# Nanobody mutations against Polynucleobacter glutathione peroxidase

Target, glutathione peroxidase from Polynucleobacter: MTFPRLQDEAPQNLCQYQSKVIMVVNTASFCGFSSQYEGLEKIYAKYQDQGFVVLGFPSNDFGHQEPGSNKAIADVCKNTYDVKFPMFAKSVVSGNNPNPLFKMLIAKTGTTPKWNFYKYSIDRNGNAIASFGSMTKPTSSSITNKIEKLLGEKVQ

Starting nanobody binder, numbered sequentially along the chain: QVQLQESGGGLVQAGGSLRLSCAASGSSLRIVQMDWDRQAPGKQRELVATINDGEYAEYADSVKGRFTISRDNAKNTVYLQMNSLKPEDTAVYYCNAKALVSAELVKDYWGQGTQVTVSS

Co-folded model of the target and the binder:
């Protein structure tokens, strides 16, 4: 799967994250949960050297809370939250025609994102394992315990 | 700018019900989300229920099925209906409003809290 990078729309093949534990998050700049960028950055910094990555997917699907351009979104990520994990160009994550990654996540977990800042974990073998709702903070034990368990598993 | 006033707290026996209200005033800002948090003595503050500026609501597992959050956008008021109350629900309950203050910033506003005490 290939997606445009947020900052410049350069095509990014997700195979570059092969063998990593991945957390996929649908985001929005004007959401009441936008402070979760800070917690996402904390878990990214904590676990990245062990093979963990956060992938952020901005979307205007919920409440029109991401109406701006990719540049405006990138400015919020950099200036307000100092986000260092990979972010992608705005896309659709719900409804009848979600982007291919979210189509796969929804099919495999049985969970459609119902609001901004849903989180999906993918193991080192590319299997979608779990989903977490908007209220679940990135630094919560339910998320960090899952990350640590998946990081301890072998690639097959 | 946004002022929040909670009401409806008090003492109730286990199994009883209370309804909390939180009215937002003092601004025409778009309030994109309203929350109820609670803090029991010796515990960290926790998010109990959240509602957006539409119909999406989400609840902490400890209150799901017993508490219902609702919002009257015309009055900028959020409610928390608390049924089947347990002693574990004893806490100060805080209202929070998240308002869009610029093209890049959502800001939190907090009430001063209302005490809920559930006796066994």
């Amino acid at each position: 799967m290939t997606f445009p990078r947020l900052q410049d729309e350069a095509p990014q093949n997700l195979c570059q994250y092969q063998s990593k534990v991945i957390m996929v998050v649908n985001t929005a700049s004007f959401c009441g949960f936008s402070s979760q960028y800070e917690g996402l950055e904390k878990i990214y910094a904590k676990y990245q050297d062990q093979g963990f990555v956060v992938l952020g997917f901005p979307s205007n699907d919920f409440g029109h809370q991401e109406p701006g351009s990719n540049k405006a979104i990138a400015d919020v990520c950099k200036n307000t939250y100092d986000v260092k994990f990979p972010m992608f160009a705005k896309s659709v994550v719900s409804g009848n025609n979600p982007n291919p990654l979210f189509k796969m996540l929804i099919a495999k977990t049985g969970t459609t994102p119902k609001w901004n800042f849903y989180k999906y974990s993918i193991d080192r073998n590319g299997n979608a394992i779990a989903s977490f709702g908007s209220m679940t903070k990135p630094t919560s034990s339910s998320i960090t315990n899952k990350i640590e368990k998946l990081l301890g598993e072998k690639v097959q | 700018q946004v002022q929040l006033q909670e009401s409806g707290g008090g003492l109730v026996q286990a199994g009883g019900s209370l309804r909390l209200s939180c009215a937002a005033s003092g601004s025409s800002l778009r309030i994109v989300q309203m929350d109820w948090d609670r803090q029991a003595p010796g515990k960290q503050r926790e998010l109990v229920a959240t509602i957006n500026d539409g119909e999406y609501a989400e609840y902490a597992d400890s209150v799901k099925g017993r508490f219902t959050i609702s919002r009257d956008n015309a009055k900028n008021t959020v409610y928390l209906q608390m049924n089947s109350l347990k002693p574990e629900d004893t806490a100060v309950y805080y209202c929070n409003a998240k308002a869009l203050v610029s093209a890049e910033l959502v800001k939190d506003y907090w009430g001063q809290g209302t005490q809920v005490t559930v006796s066994s």

All structures and outcomes described here were computed, and none was measured experimentally.

## N52A

Binder N52, in CDR2, packed against target W115. Replacing it with alanine gave a predicted gain, and the candidate became the running best. A52 kept that contact, although binder Y56 lost its hydrogen bond to target Y118. A methyl group may suit the indole surface better than a polar amide.

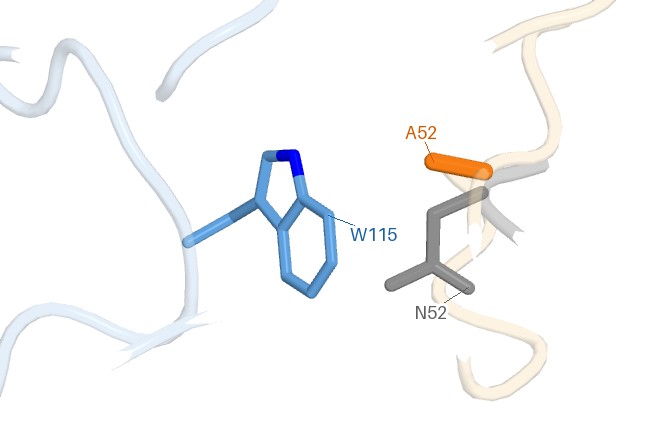
N52A beside target W115, with the old side chain in gray, the new one in orange and target residues in blue. These views use one predicted model apiece and draw its polar contacts as dashes; the text follows the consensus of the predictions, so the two can differ.

## E104P

In CDR3, E104 touched target D75 and V76, with its negative charge near that of D75, and its backbone hydrogen-bonded to target T80. Predicted affinity was higher with proline, which was retained. P104 lay against target F30 and V76, and binder A103 also reached F30, while binder R30 and Q33 lost hydrogen bonds to the target backbone. Relief of charge repulsion and better nonpolar packing probably both contributed.

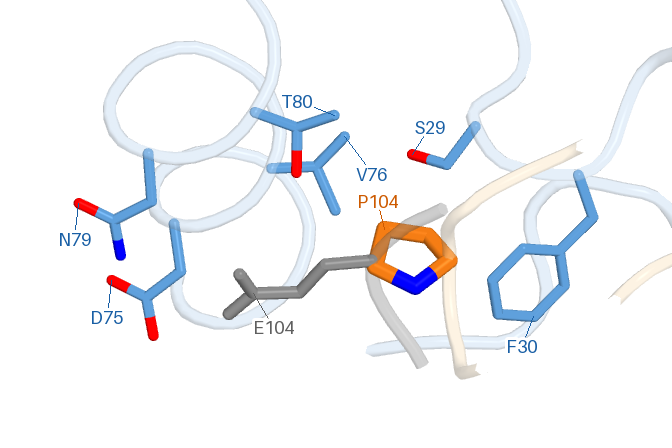
E104P with target F30, D75, V76 and T80.

## Y59H

CDR2 residue Y59 only grazed target M135. Histidine produced a predicted gain and was carried forward. H59 was just as peripheral, while binder Y56 lost contact with target K114 and binder E58 lost its hydrogen bond to the M135 backbone. These contacts did not explain the gain.

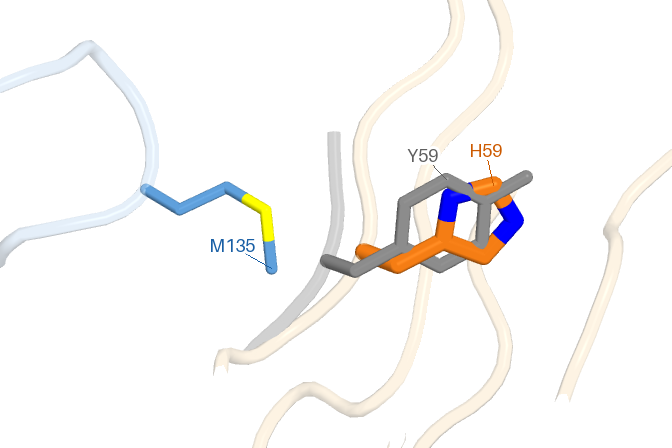
Y59H near target M135.

## E58D

E58, also in CDR2, rested on target M135. Shortening it to aspartate raised predicted affinity and gave a new running best. D58 kept both the contact and the charge, so the shorter side chain may simply have been easier to accommodate.

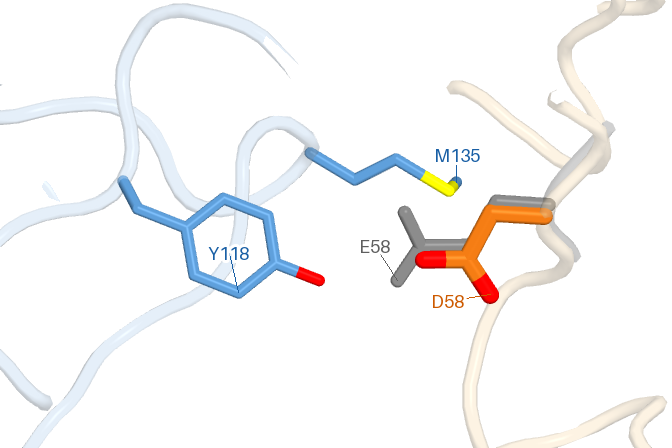
E58D with target Y118 and M135.

## L105V

L105 in CDR3 had no consistent contact with the target. Valine brought a predicted loss and was dropped. V105 made no stable contact either, but binder P104 lost a contact with target S29, binder V106 gained one with target F30, and binder R30 and Q33 recovered their hydrogen bonds. The β-branched residue may have affected the loop's shape.

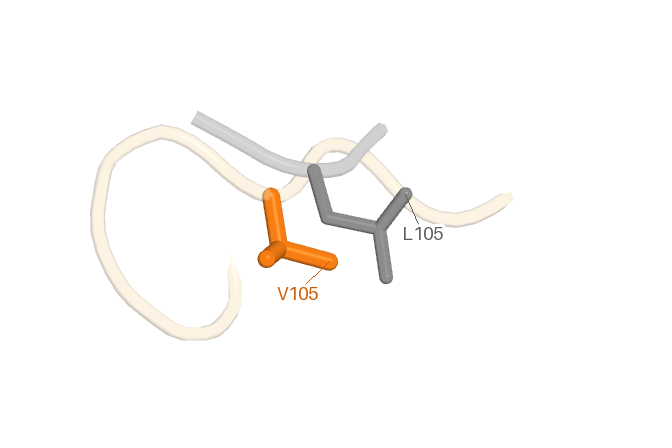
L105V, with no target residue close enough to be drawn.

## Y56S

The ring of CDR2 residue Y56 lay against target W115. With serine, predicted affinity was far lower, and tyrosine stayed. No reliable binding pose emerged, so new contacts could not be assigned. Serine presumably offered too little surface to replace the aromatic packing.

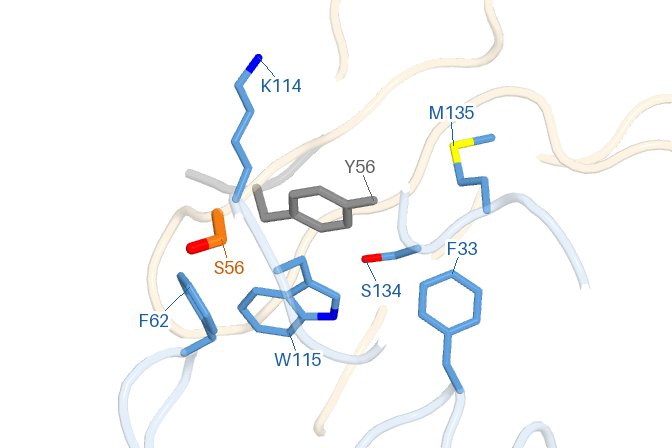
Y56S with target residues including K114, W115 and M135.

## P104F

Binder P104 contacted target S29, F30 and V76. Substituting phenylalanine led to a predicted loss, leaving the running best unchanged. F104 touched target D75 and V76, and its backbone hydrogen-bonded to T80. Neither it nor binder A103 now reached target F30, although binder V106 did. Proline's compact, rigid ring probably positioned this part of CDR3 better.

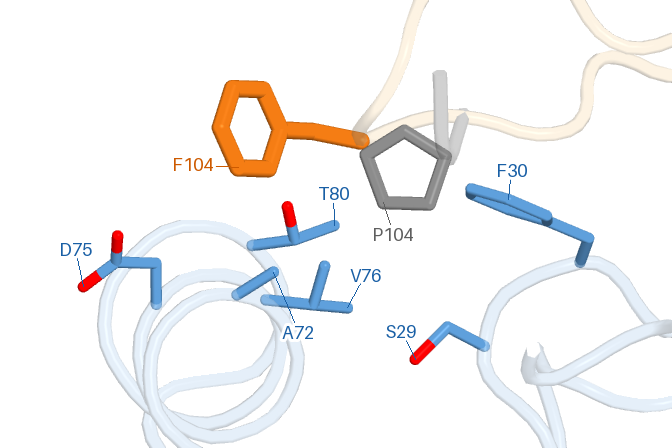
P104F with target S29, F30, D75, V76 and T80.

## T50M and G54N

This candidate combined two CDR2 mutations: T50 had packed against target F33 and M135, whereas G54 had no lasting target contact. The pair yielded a predicted gain, and both were kept. M50 held the same partners as threonine, N54 reached target W115, and binder Y56 regained target K114, while binder P104 lost target S29. Fuller coverage of this largely hydrophobic surface was a plausible cause, but this candidate could not separate the two mutations.

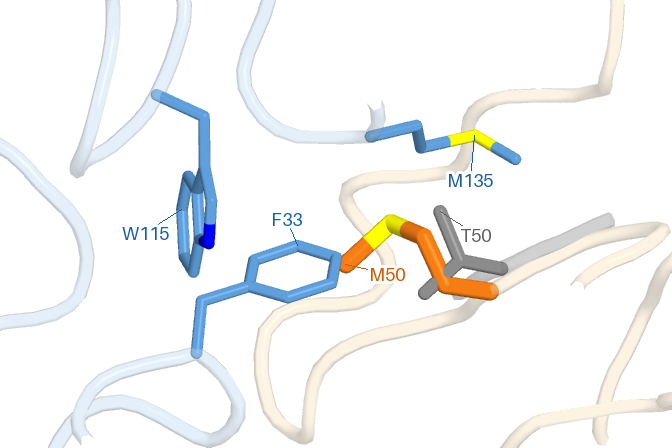
T50M with target F33, W115 and M135.

## Y56R

In the new running best, binder Y56 touched target K114 and W115. Arginine caused a large predicted loss and was not adopted. R56 still reached both residues, so contact alone was evidently insufficient. It lacked the aromatic ring and put a positive charge near K114, either of which could have been costly.

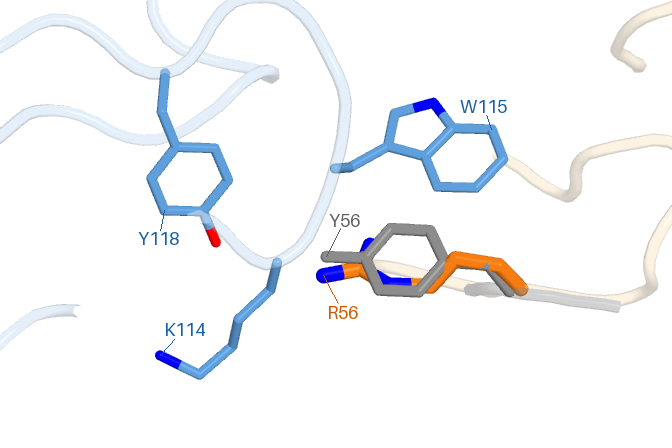
Y56R with target K114, W115 and Y118.

## Y56K

Lysine was next placed at binder position 56, where tyrosine contacted target K114 and W115. Predicted affinity fell sharply, and the running best stood. K56 touched only W115. As with arginine, a flexible cationic chain appeared to be a poor substitute for a flat ring.

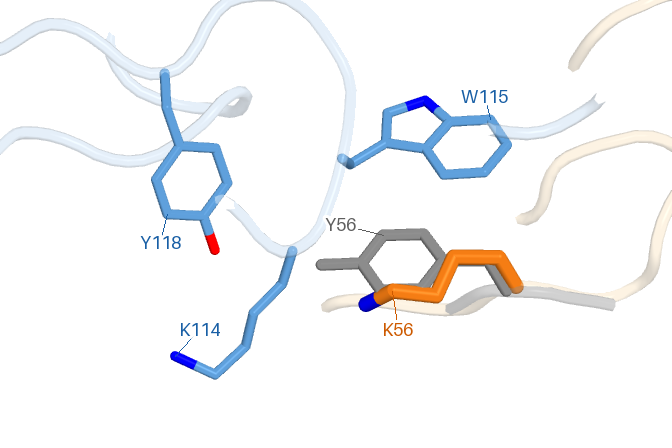
Y56K with target K114, W115 and Y118.

## V32F

Binder V32, in CDR1, lightly brushed target F30, G32 and Q65. The phenylalanine candidate showed a large predicted loss and was discarded. F32 packed against target F30, C31 and G32, and binder M50 reached target W115, but binder Q33 lost target F33. The bulky ring may have disturbed the neighboring fit despite adding contacts.

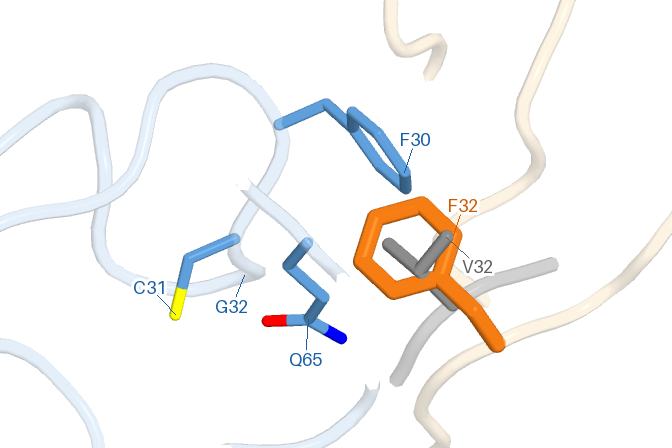
V32F with target F30, C31, G32 and Q65.

## A52I and D58T

Two CDR2 residues changed together: A52, which touched target W115, and D58, which touched target M135. Predicted affinity was much lower, and neither mutation was kept. The complex could not be modelled with confidence. Isoleucine may have crowded W115, or threonine may have suited position 58 poorly, but neither was tested alone.

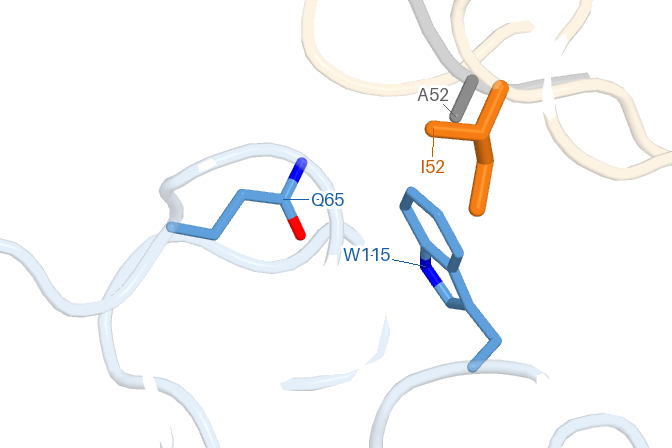
A52I with target Q65 and W115.

## V32N

Asparagine replaced binder V32, which sat at the fringe of target F30, G32 and Q65. A large predicted loss followed, so valine remained. N32 formed a hydrogen bond to the backbone of target F30, which may not have repaid the cost of desolvating its amide. Together with V32F, this suggested a need for a small nonpolar side chain.

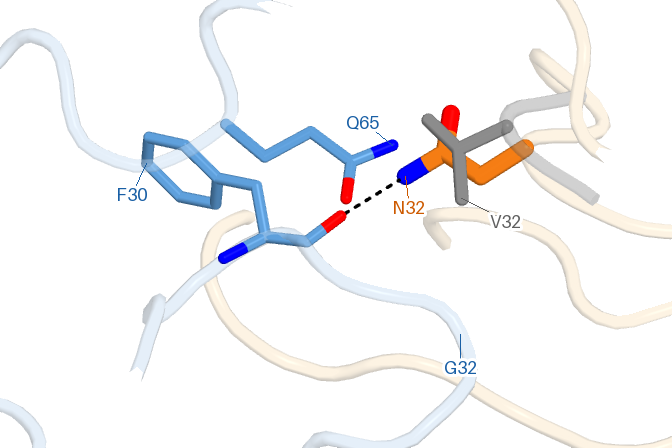
V32N with target F30, G32 and Q65.

## Y56V

Binder Y56, lying against target K114 and W115, was changed to valine. Predicted affinity was lower, and the candidate was set aside. V56 kept only the W115 contact. The loss was milder than with serine, arginine or lysine, perhaps because valine preserved some of the ring's hydrophobic packing.

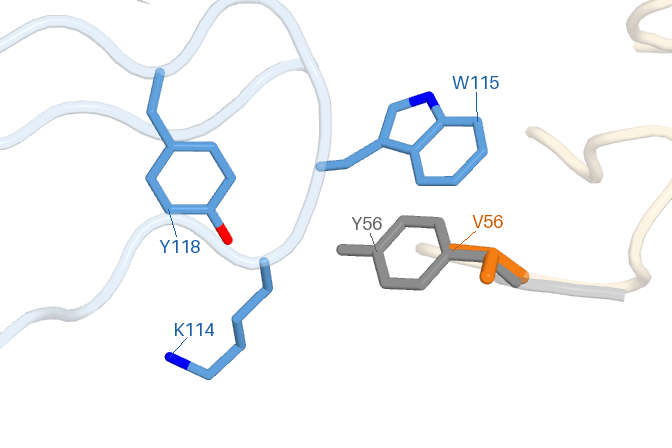
Y56V with target K114, W115 and Y118.

## N54G

Binder N54, which packed against target W115, was returned to glycine while M50 was left in place. The reversion gave a large predicted loss and was not carried forward. G54 had no persistent target contact, and a restored hydrogen bond from binder R30 to target G63 did not compensate. This isolated a contribution from N54, probably through W115 packing, and left the value of M50 unresolved.

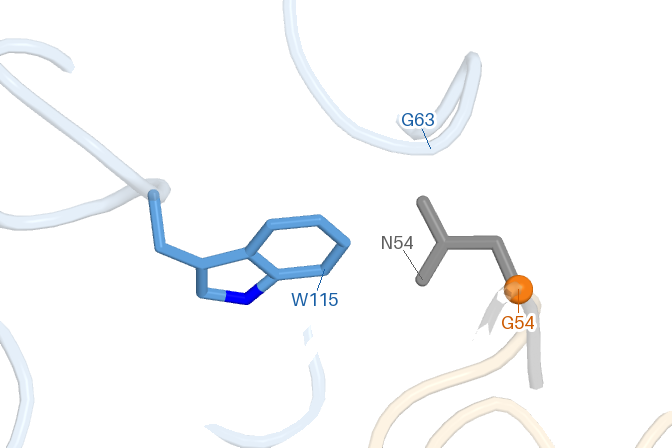
N54G with target G63 and W115.

## P104H

Binder P104 touched target F30 and V76 in the running best. Histidine lowered predicted affinity, so proline was retained. H104 contacted V76 alone. Like phenylalanine, it failed to reach F30, suggesting that proline offered a particular shape as well as the removal of a negative charge.

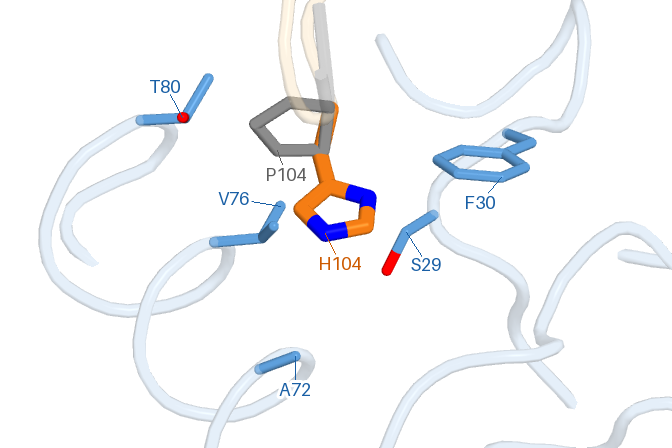
P104H with target residues including F30, V76 and T80.

## Y56G

Glycine removed the side chain of binder Y56, which had packed against target K114 and W115. The predicted loss was large, and the running best was unchanged. G56 scarcely reached K114, and the binder shifted. Binder Q33 left target G32 and F33 to hydrogen-bond with W115, binder N54 lost W115, and binder V32 and M50 gained target G63 and W115, respectively. The tyrosine ring therefore seemed to help hold the whole pose.

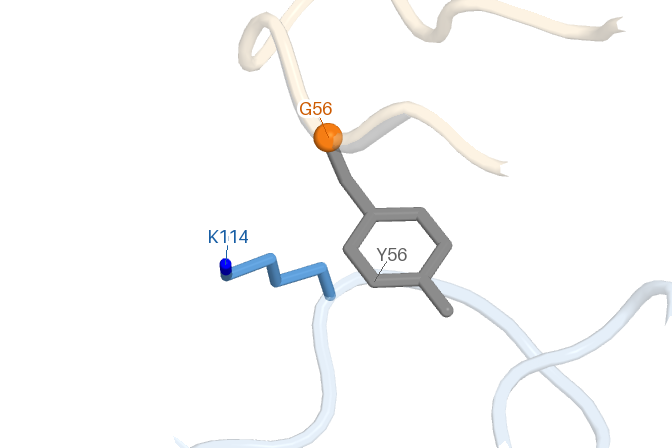
Y56G near target K114, with the old binder laid onto the new pose.

## Overall best design

The best design carried T50M, N52A, G54N, E58D, Y59H and E104P. Its predicted affinity was far higher than that of the starting nanobody, and its interface was modelled with confidence.

Final sequence: QVQLQESGGGLVQAGGSLRLSCAASGSSLRIVQMDWDRQAPGKQRELVAMIADNEYADHADSVKGRFTISRDNAKNTVYLQMNSLKPEDTAVYYCNAKALVSAPLVKDYWGQGTQVTVSS

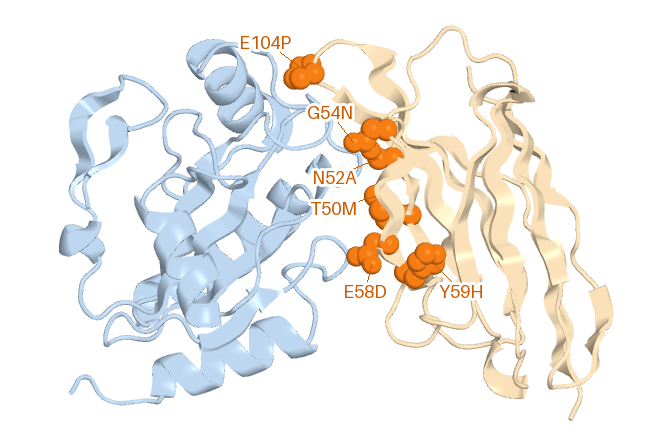
The whole final complex, with the target in pale blue, the binder in pale orange and side chains that differ from the start as orange spheres.

## What the predictions favored

The predictions favored close packing on the target's aromatic and nonpolar residues. At target W115, they preferred a small binder A52, an N54 side chain able to reach the indole, and the aromatic Y56, which also touched target K114. Binder L47 and M50 covered target F33 and M135, with the short D58 beside M135, while binder Q33 and K98 lay against target G32. Binder L100, A103, P104 and V106 gathered around target F30, with the compact proline also reaching target V76. Binder H59 and L105 were preferred for reasons the contacts left unclear.

The predictions disfavored small, polar or cationic replacements for binder Y56, glycine at 54 alongside M50, a bulky or polar residue at 32, glutamate or an aromatic ring at 104, and the combination of I52 with T58. Hydrogen bonds were a poor guide, since several disappeared with predicted gains and others appeared with predicted losses.